Student: The target is an HTH luxR-type domain-containing protein from Microbacterium: MNAPTAPVDEVEWEKAIAGDGDAFGRLFDRHRRRVQLHSLRLAPTFADAEDVVAITFLEAWRHRDRVRFVDGSMLPWLLLTATNTSRNLTRGVRRYREALARLPPPEPVPDHATDQGYTDVERALSQLSANDQRIVTLCVIEGYSEREAAQALGVPSGTVKSRLSRAKARLRTLLSISLAGPETRTKEVSYES

The starting design is an 80-residue minibinder: MSEREERRREVMREAFKIIVELGAAIEAHGGKNDELRDVYGLLIPILKQLFARRLPVEEAEAELERAKRAFEEAVRRLAR

Predicted starting complex, target first:
């Protein structure tokens, strides 16, 4: 059972870029949940994660001549785009939040489906470099092979293998700090990661 | 709840459908048509606010219908 084996995304995409809005809609329905889950792991707030999903699909349309497919699927491209978008918004949201620190906090978002999704794992993932997040996203979370990830990233397979090894080590270190608490984190400050 | 989530999905799907059709219309006119580009200006905030749950789905449905009418009017004027 392969995720992208029914109608090939590439075929649907050709229809979409020719103006078939229903084809784009089918691609959105097919992938939005996975993009949403990935964005929730990376963005600093739930609202930011939802913005990442919207921007990701808008970016696919805006750059429709540059969308890449792995075995006919555009999902790897969408996940990589969501990773980049999340980092850009995180930087913008942080500066924006600092400017608004003198204002009352906004009301909480009334969504019980994903509002308890932040975990030590998700926090650690969000602290990885952009390259490490992309590698972990494709190979660890989504289960793509090193070869498939290489296609999606445009790098040699050996590069994916070495980066994946480092990204796993970095993630393990970050999880160790998170689970150990503040005192251990203070000791780890002298450690460059 | 599940029903509101499905309605949100439908609005998002319809907004993207219109964005694609709008993009094709803009390209057909050499990328030059202010009325068609103004419709993008209606759709992008709907998507962003709806995804962020800052816009109740009922309001998003109404805003989407307004954007659909604006799109249809813009296309109709181009056909004349």
């Amino acid at each position: 059972m392969n995720a992208p084996t029914a109608p090939v995304d590439e075929v649907e995409w050709e229809k979409a870029i020719a103006g078939d809005g229903d084809a784009f809609g089918r691609l959105f329905d097919r992938h939005r949940r996975r993009v949403q889950l990935h964005s929730l792991r990376l963005a600093p707030t739930f609202a930011d994660a939802e913005d990442v999903v919207a921007i990701t699909f808008l970016e696919a349309w805006r750059h429709r001549d540059r969308v890449r497919f792995v075995d006919g699927s555009m999902l790897p491209w969408l996940l990589l785009t969501a990773t980049n978008t999340s980092r850009n918004l995180t930087r913008g949201v942080r500066r924006y939040r600092e400017a608004l620190a003198r204002l009352p906090p906004p009301e909480p978002v009334p969504d019980h489906a994903t509002d308890q999704g932040y975990t030590d794992v998700e926090r650690a993932l969000s602290q990885l470099s952009a390259n490490d997040q992309r590698i972990v996203t494709l190979c660890v979370i989504e289960g793509y092979s090193e070869r498939e990830a290489a296609q999606a990233l445009g790098v040699p397979s050996g590069t994916v293998k070495s980066r994946l090894s480092r990204a796993k080590a970095r993630l393990r270190t970050l999880l160790s700090i998170s689970l150990a608490g503040p005192e251990t984190r203070t000791k780890e400050v002298s450690y460059e990661s | 709840m599940s029903e509101r989530e499905e309605r949100r999905r439908e609005v998002m799907r319809e907004a993207f459908k219109i964005i694609v059709e709008l993009g094709a219309a803009i390209e057909a006119h050499g990328g030059k048509n202010d009325e068609l580009r103004d419709v993008y200006g209606l759709l992008i905030p709907i998507l962003k606010q709806l995804f962020a749950r800052r816009l109740p789905v009922e309001e998003a449905e109404a805003e989407l219908e307004r954007a659909k009418r604006a799109f249809e009017e813009a296309v109709r004027r181009l056909a004349r």

How does it sit?

Tutor: All structures and binding outcomes here are computed, with nothing measured. The binder's first helix lies across target G21, F24, G25 and F28, forming salt bridges to target D22 and D29. Its second helix and the following loop meet the target's face from F46 to W61.

Student: Binder I19 rests on target W61, and binder R54 pairs with target D51. Which direction does binding move with I19L/R54M?

Tutor: Sharply downward, in the prediction. No reliable pose emerges. Methionine cannot keep the salt bridge, and leucine may fit the tryptophan differently, so either could be responsible.

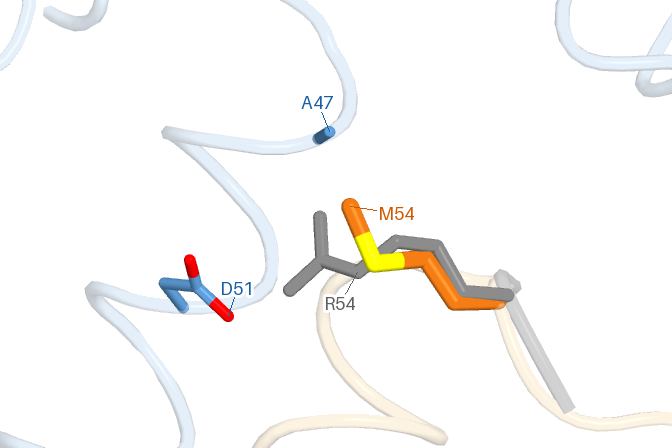
R54M overlaid on the earlier pose near target A47 and D51, with the old side chain gray, the new one orange and target residues blue. Throughout, dashed lines are the polar contacts of just the one model drawn; the description keeps to bonds found in a majority of the models.

Student: Binder E21 grazes target G19 and G21. Would E21Q help or hurt?

Tutor: It is predicted to hurt badly, leaving the binder's placement uncertain. Glutamine keeps the size and removes the charge, but such light contacts don't explain the drop.

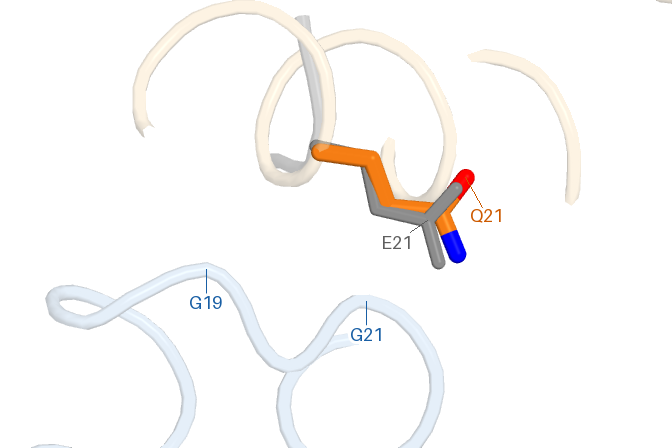
E21Q beside target G19 and G21.

Student: Binder K48 lies against target I55, and binder R53 against target F46 and V109. Does K48A/R53F tighten or loosen the modelled complex?

Tutor: It loosens it. The alanine only brushes target D51, and the phenylalanine hardly reaches target E50. Both positions give up their packing, which probably matters.

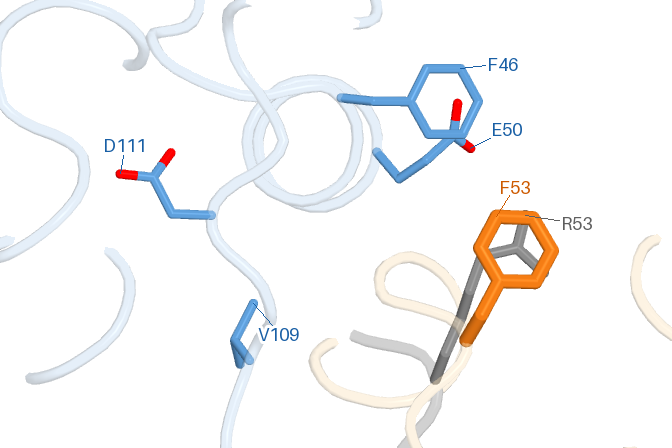
R53F with target F46, E50, V109 and D111.

Student: Binder G23 just touches target W61. Would the design bind better or worse after G23A?

Tutor: Worse, the model suggests, with no dependable pose. Alanine usually suits a helix, but its methyl group may crowd the tryptophan here.

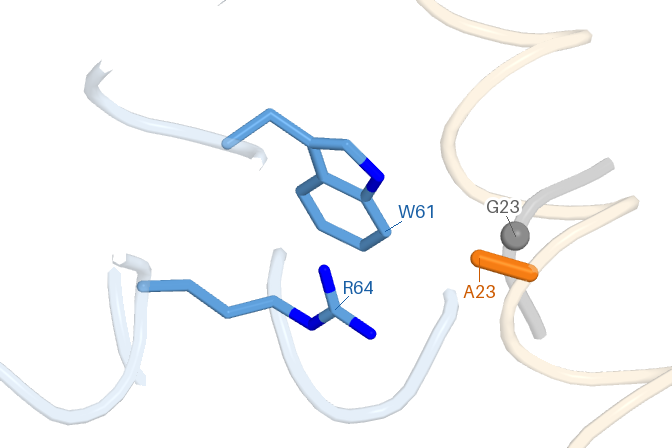
G23A near target W61 and R64.

Student: Binder R13 covers target G25 and pairs with target D29. Which way does R13P move binding?

Tutor: Far downward, as computed, and the binder finds no clear placement. Proline removes the salt bridge and may also distort the helix.

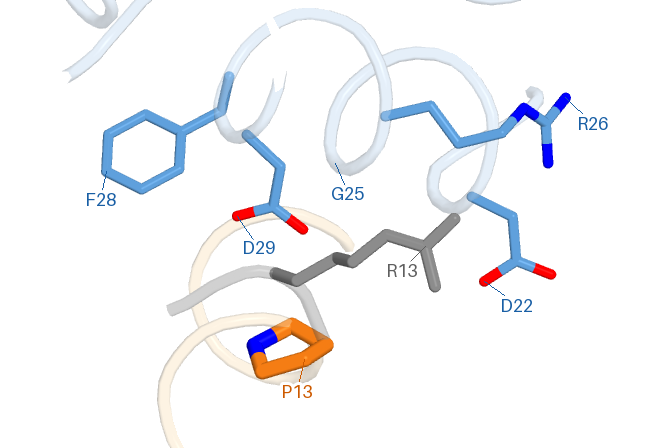
R13P near target G25, F28 and D29.

Student: Binder K17 touches target G21 and forms a salt bridge with target D22, while binder E27 pairs with target R64. Does K17N/E27D help or hurt?

Tutor: It should hurt, by the prediction. The aspartate keeps its partner, but the asparagine retains only target G21. The pose shifts, and binder R9 loses its bridge to target D29. Weaker charge pairing is a plausible cause.

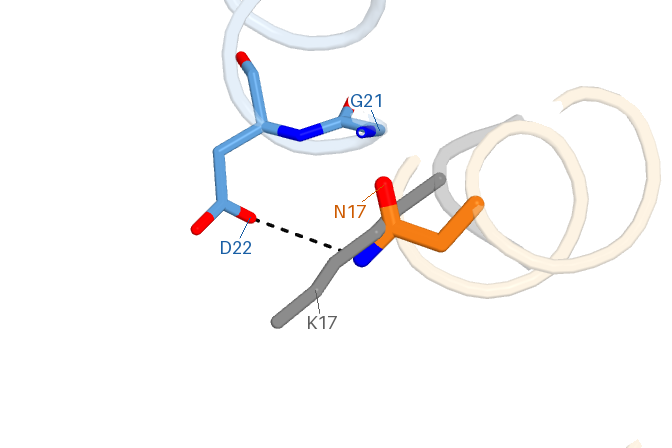
K17N beside target G21 and D22.

Student: Binder F16 nestles among target F24, F28, F57 and L58, and K48 still meets target I55. Does F16W/K48M tighten or loosen things?

Tutor: The modelled complex loosens greatly, with no trustworthy pose. Tryptophan may be too bulky for that pocket, though the methionine could contribute.

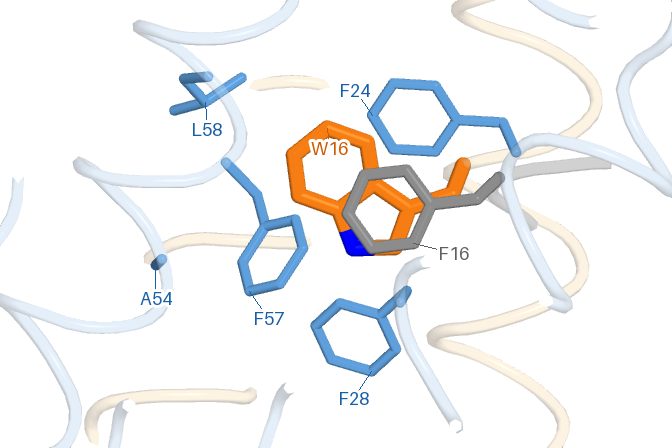
F16W among target F24, F28, A54, F57 and L58.

Student: Binder R9 pairs with target D29 and lies against target R32, a like charge. Is binding better or worse after R9Y?

Tutor: Better, in the prediction, making this the best design so far. The tyrosine packs against target F28, R32 and V53 and hydrogen-bonds to target Q36. Relieving the repulsion and adding a ring apparently outweigh the lost salt bridge.

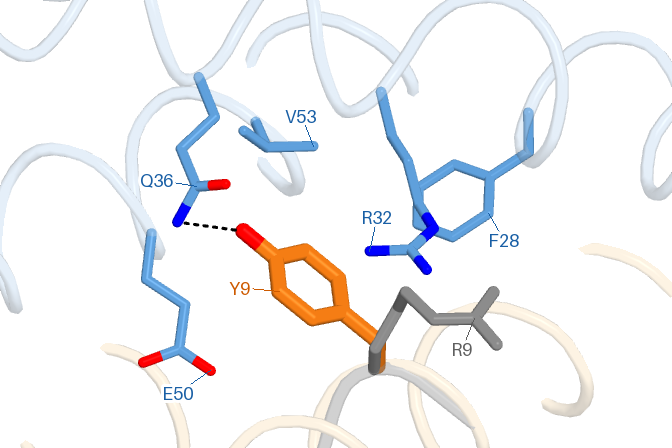
R9Y with target F28, R32, Q36, E50 and V53, the old binder overlaid on the new pose.

Student: With Y9 kept, binder K17 still pairs with target D22, and binder F51 rests on target A54. Where does K17D/F51M take binding?

Tutor: Steeply downward, computationally, with no settled pose. Aspartate would face the target's own negative D22, a likely repulsion, but the methionine's share is unknown.

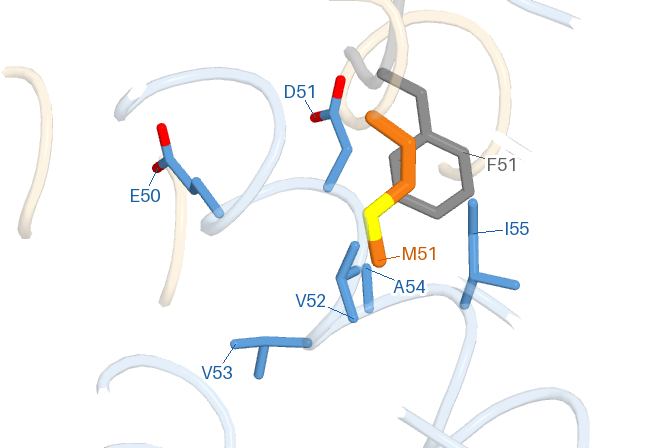
F51M overlaid on the earlier pose near target E50, D51 and A54.

Student: Binder R53 now leans on target A47. Would R53H help or hurt?

Tutor: Neither, really. Predicted binding is similar, so the arginine stays. Histidine lies against target F46 instead, perhaps trading one modest contact for another.

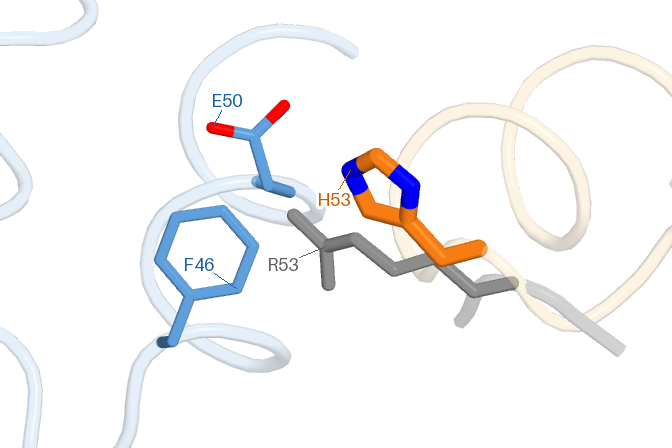
R53H near target F46 and E50, the old binder overlaid on the new pose.

Student: Binder E21 now sits against target G21, and binder F51 against target A54. Does E21Q/F51S tighten or loosen the complex?

Tutor: It tightens the modelled complex, and both mutations join the best design so far. The glutamine only grazes target G19 and G21, while the serine touches target E50 and hydrogen-bonds to target D51. A small polar group may suit this acidic patch. E21Q fared poorly alone, but that was before R9Y, so the serine cannot simply take the credit.

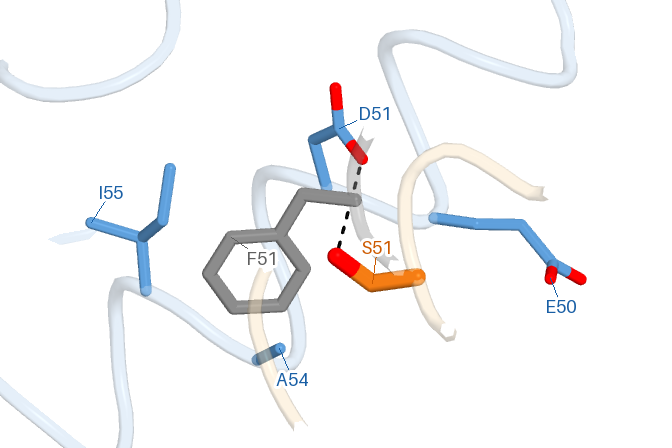
F51S near target E50, D51, A54 and I55.

Student: Binder K17 keeps its bridge to target D22, and the backbone of binder A52 hydrogen-bonds to target D51. Better or worse after K17R/A52V?

Tutor: Worse, the model indicates. Despite its charge, the arginine touches only target G21. The valine packs against target E50 and D51 without the backbone bond, and binder Y9 loses its bond to target Q36. Geometry seems to matter as well as charge.

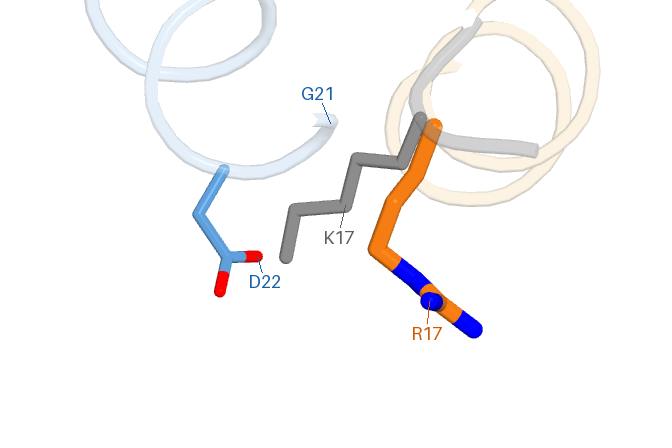
K17R beside target G21 and D22.

Student: Binder R13 spans target G25, F28 and D29, and binder Y40 hydrogen-bonds to target W61. Which direction with R13G/Y40R?

Tutor: Predicted binding goes downward. Glycine scarcely touches target F28, and the new arginine finds no steady partner. Losing both a salt bridge and a hydrogen bond probably explains it.

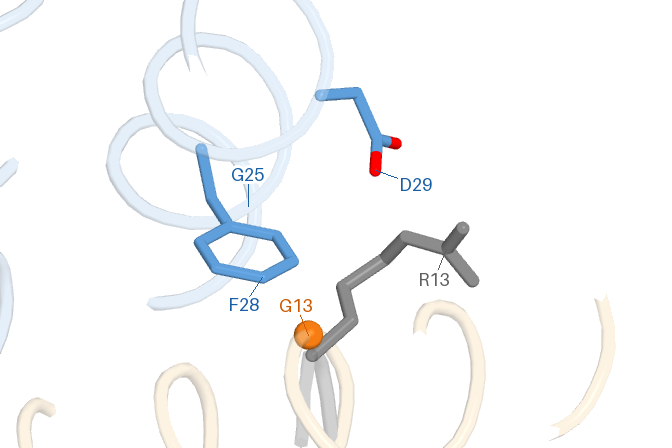
R13G near target G25, F28 and D29.

Student: Binder I19 and Y40 both contact target W61. Would I19M/Y40V help or hurt?

Tutor: It is expected to hurt. Methionine keeps target W61 and adds target L58, but valine makes no lasting contact, and binder Y9 again lets go of target Q36. The extra packing may not repay the missing hydrogen bonds.

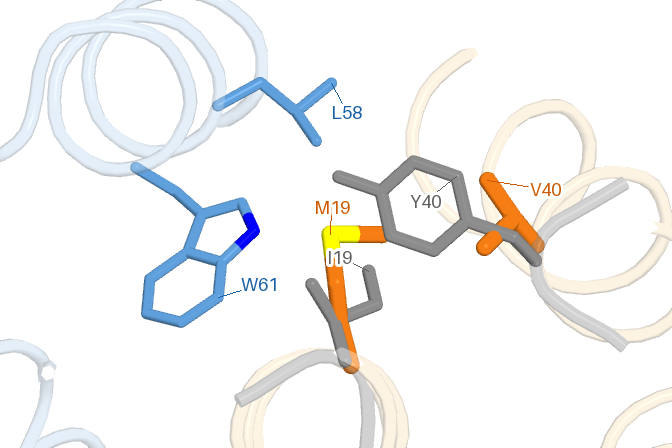
I19M/Y40V near target L58 and W61.

Student: Binder A15 has no steady target contact, while binder V20 sits against target A16, G19, D20, G21, F24 and W61. Does A15G/V20P tighten or loosen the complex?

Tutor: In the model it tightens, giving a new best design so far. Proline keeps the same neighbours, and glycine stays off the target. Binder I19 gains target F24, and binder K48 gains target L58, though other contacts go, including binder E27's salt bridge. Both new residues usually disfavor helices, so perhaps the helix settles differently. The contacts alone don't explain the gain.

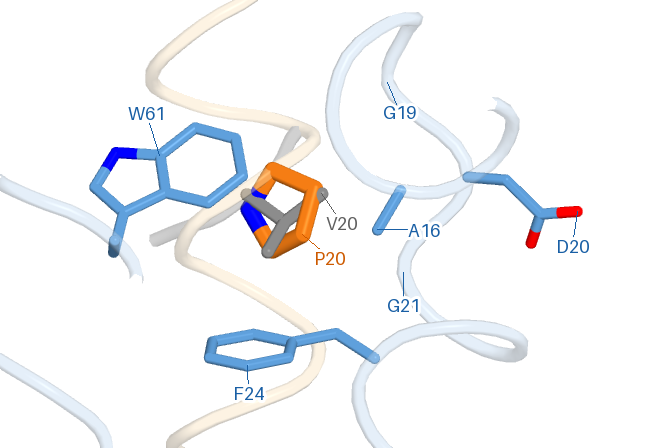
V20P among target A16, G19, D20, G21, F24 and W61.

Student: On that design, binder R13 and K17 pair with target D29 and D22 respectively. Better or worse after R13A/K17D?

Tutor: Far worse, as predicted, with no convincing pose. Neither salt bridge can form, and the aspartate probably repels this acidic stretch.

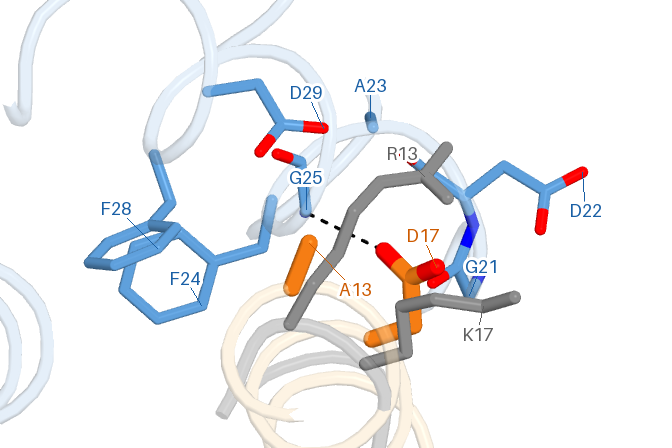
R13A/K17D near target D22, G25, F28 and D29.

Student: Binder R8 and R53 both form salt bridges with target E50, and R53 also rests on target F46. Where does binding go with R8K/R53I?

Tutor: Strongly downward, in the computation. Lysine keeps its bridge, but isoleucine has no stable contact. That points toward position 53, although the pair doesn't isolate it.

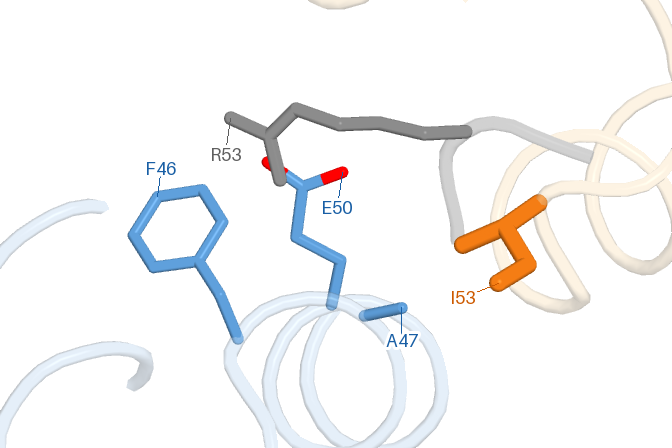
R53I near target F46, A47 and E50.

Student: Which design comes out best overall?

Tutor: The one carrying R9Y/A15G/V20P/E21Q/F51S, which has a confidently modelled interface and is predicted to bind far better than the start: MSEREERRYEVMREGFKIIPQLGAAIEAHGGKNDELRDVYGLLIPILKQLSARRLPVEEAEAELERAKRAFEEAVRRLAR

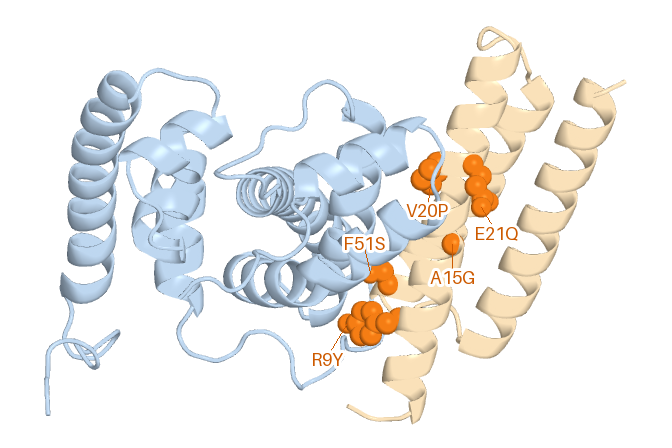
The final complex, with the target pale blue, the binder pale orange and side chains that differ from the start as orange spheres.

Student: What does this target want from a binder?

Tutor: The predictions favor a nonpolar centre with charged partners around it. Binder F16 fills the pocket around target F24, F28, F57 and L58, while binder I19 and P20 cover target F24 and W61. Tyrosines supply hydrogen bonds, from position 9 to target Q36 and E50 and from position 40 to target W61.

The target's acids favor positive side chains: binder R13 for D29, K17 for D22, R8 and R53 for E50, and R54 for D51. Binder K48 packs against target I55 and L58, and a small serine fits at 51.

The predictions argue against a positive charge at binder position 9, an acid at 17, extra bulk at 16 or 23, and stripping the side chains at 13, 40 or 53. Many of these lessons come from paired mutations, so they remain inferences.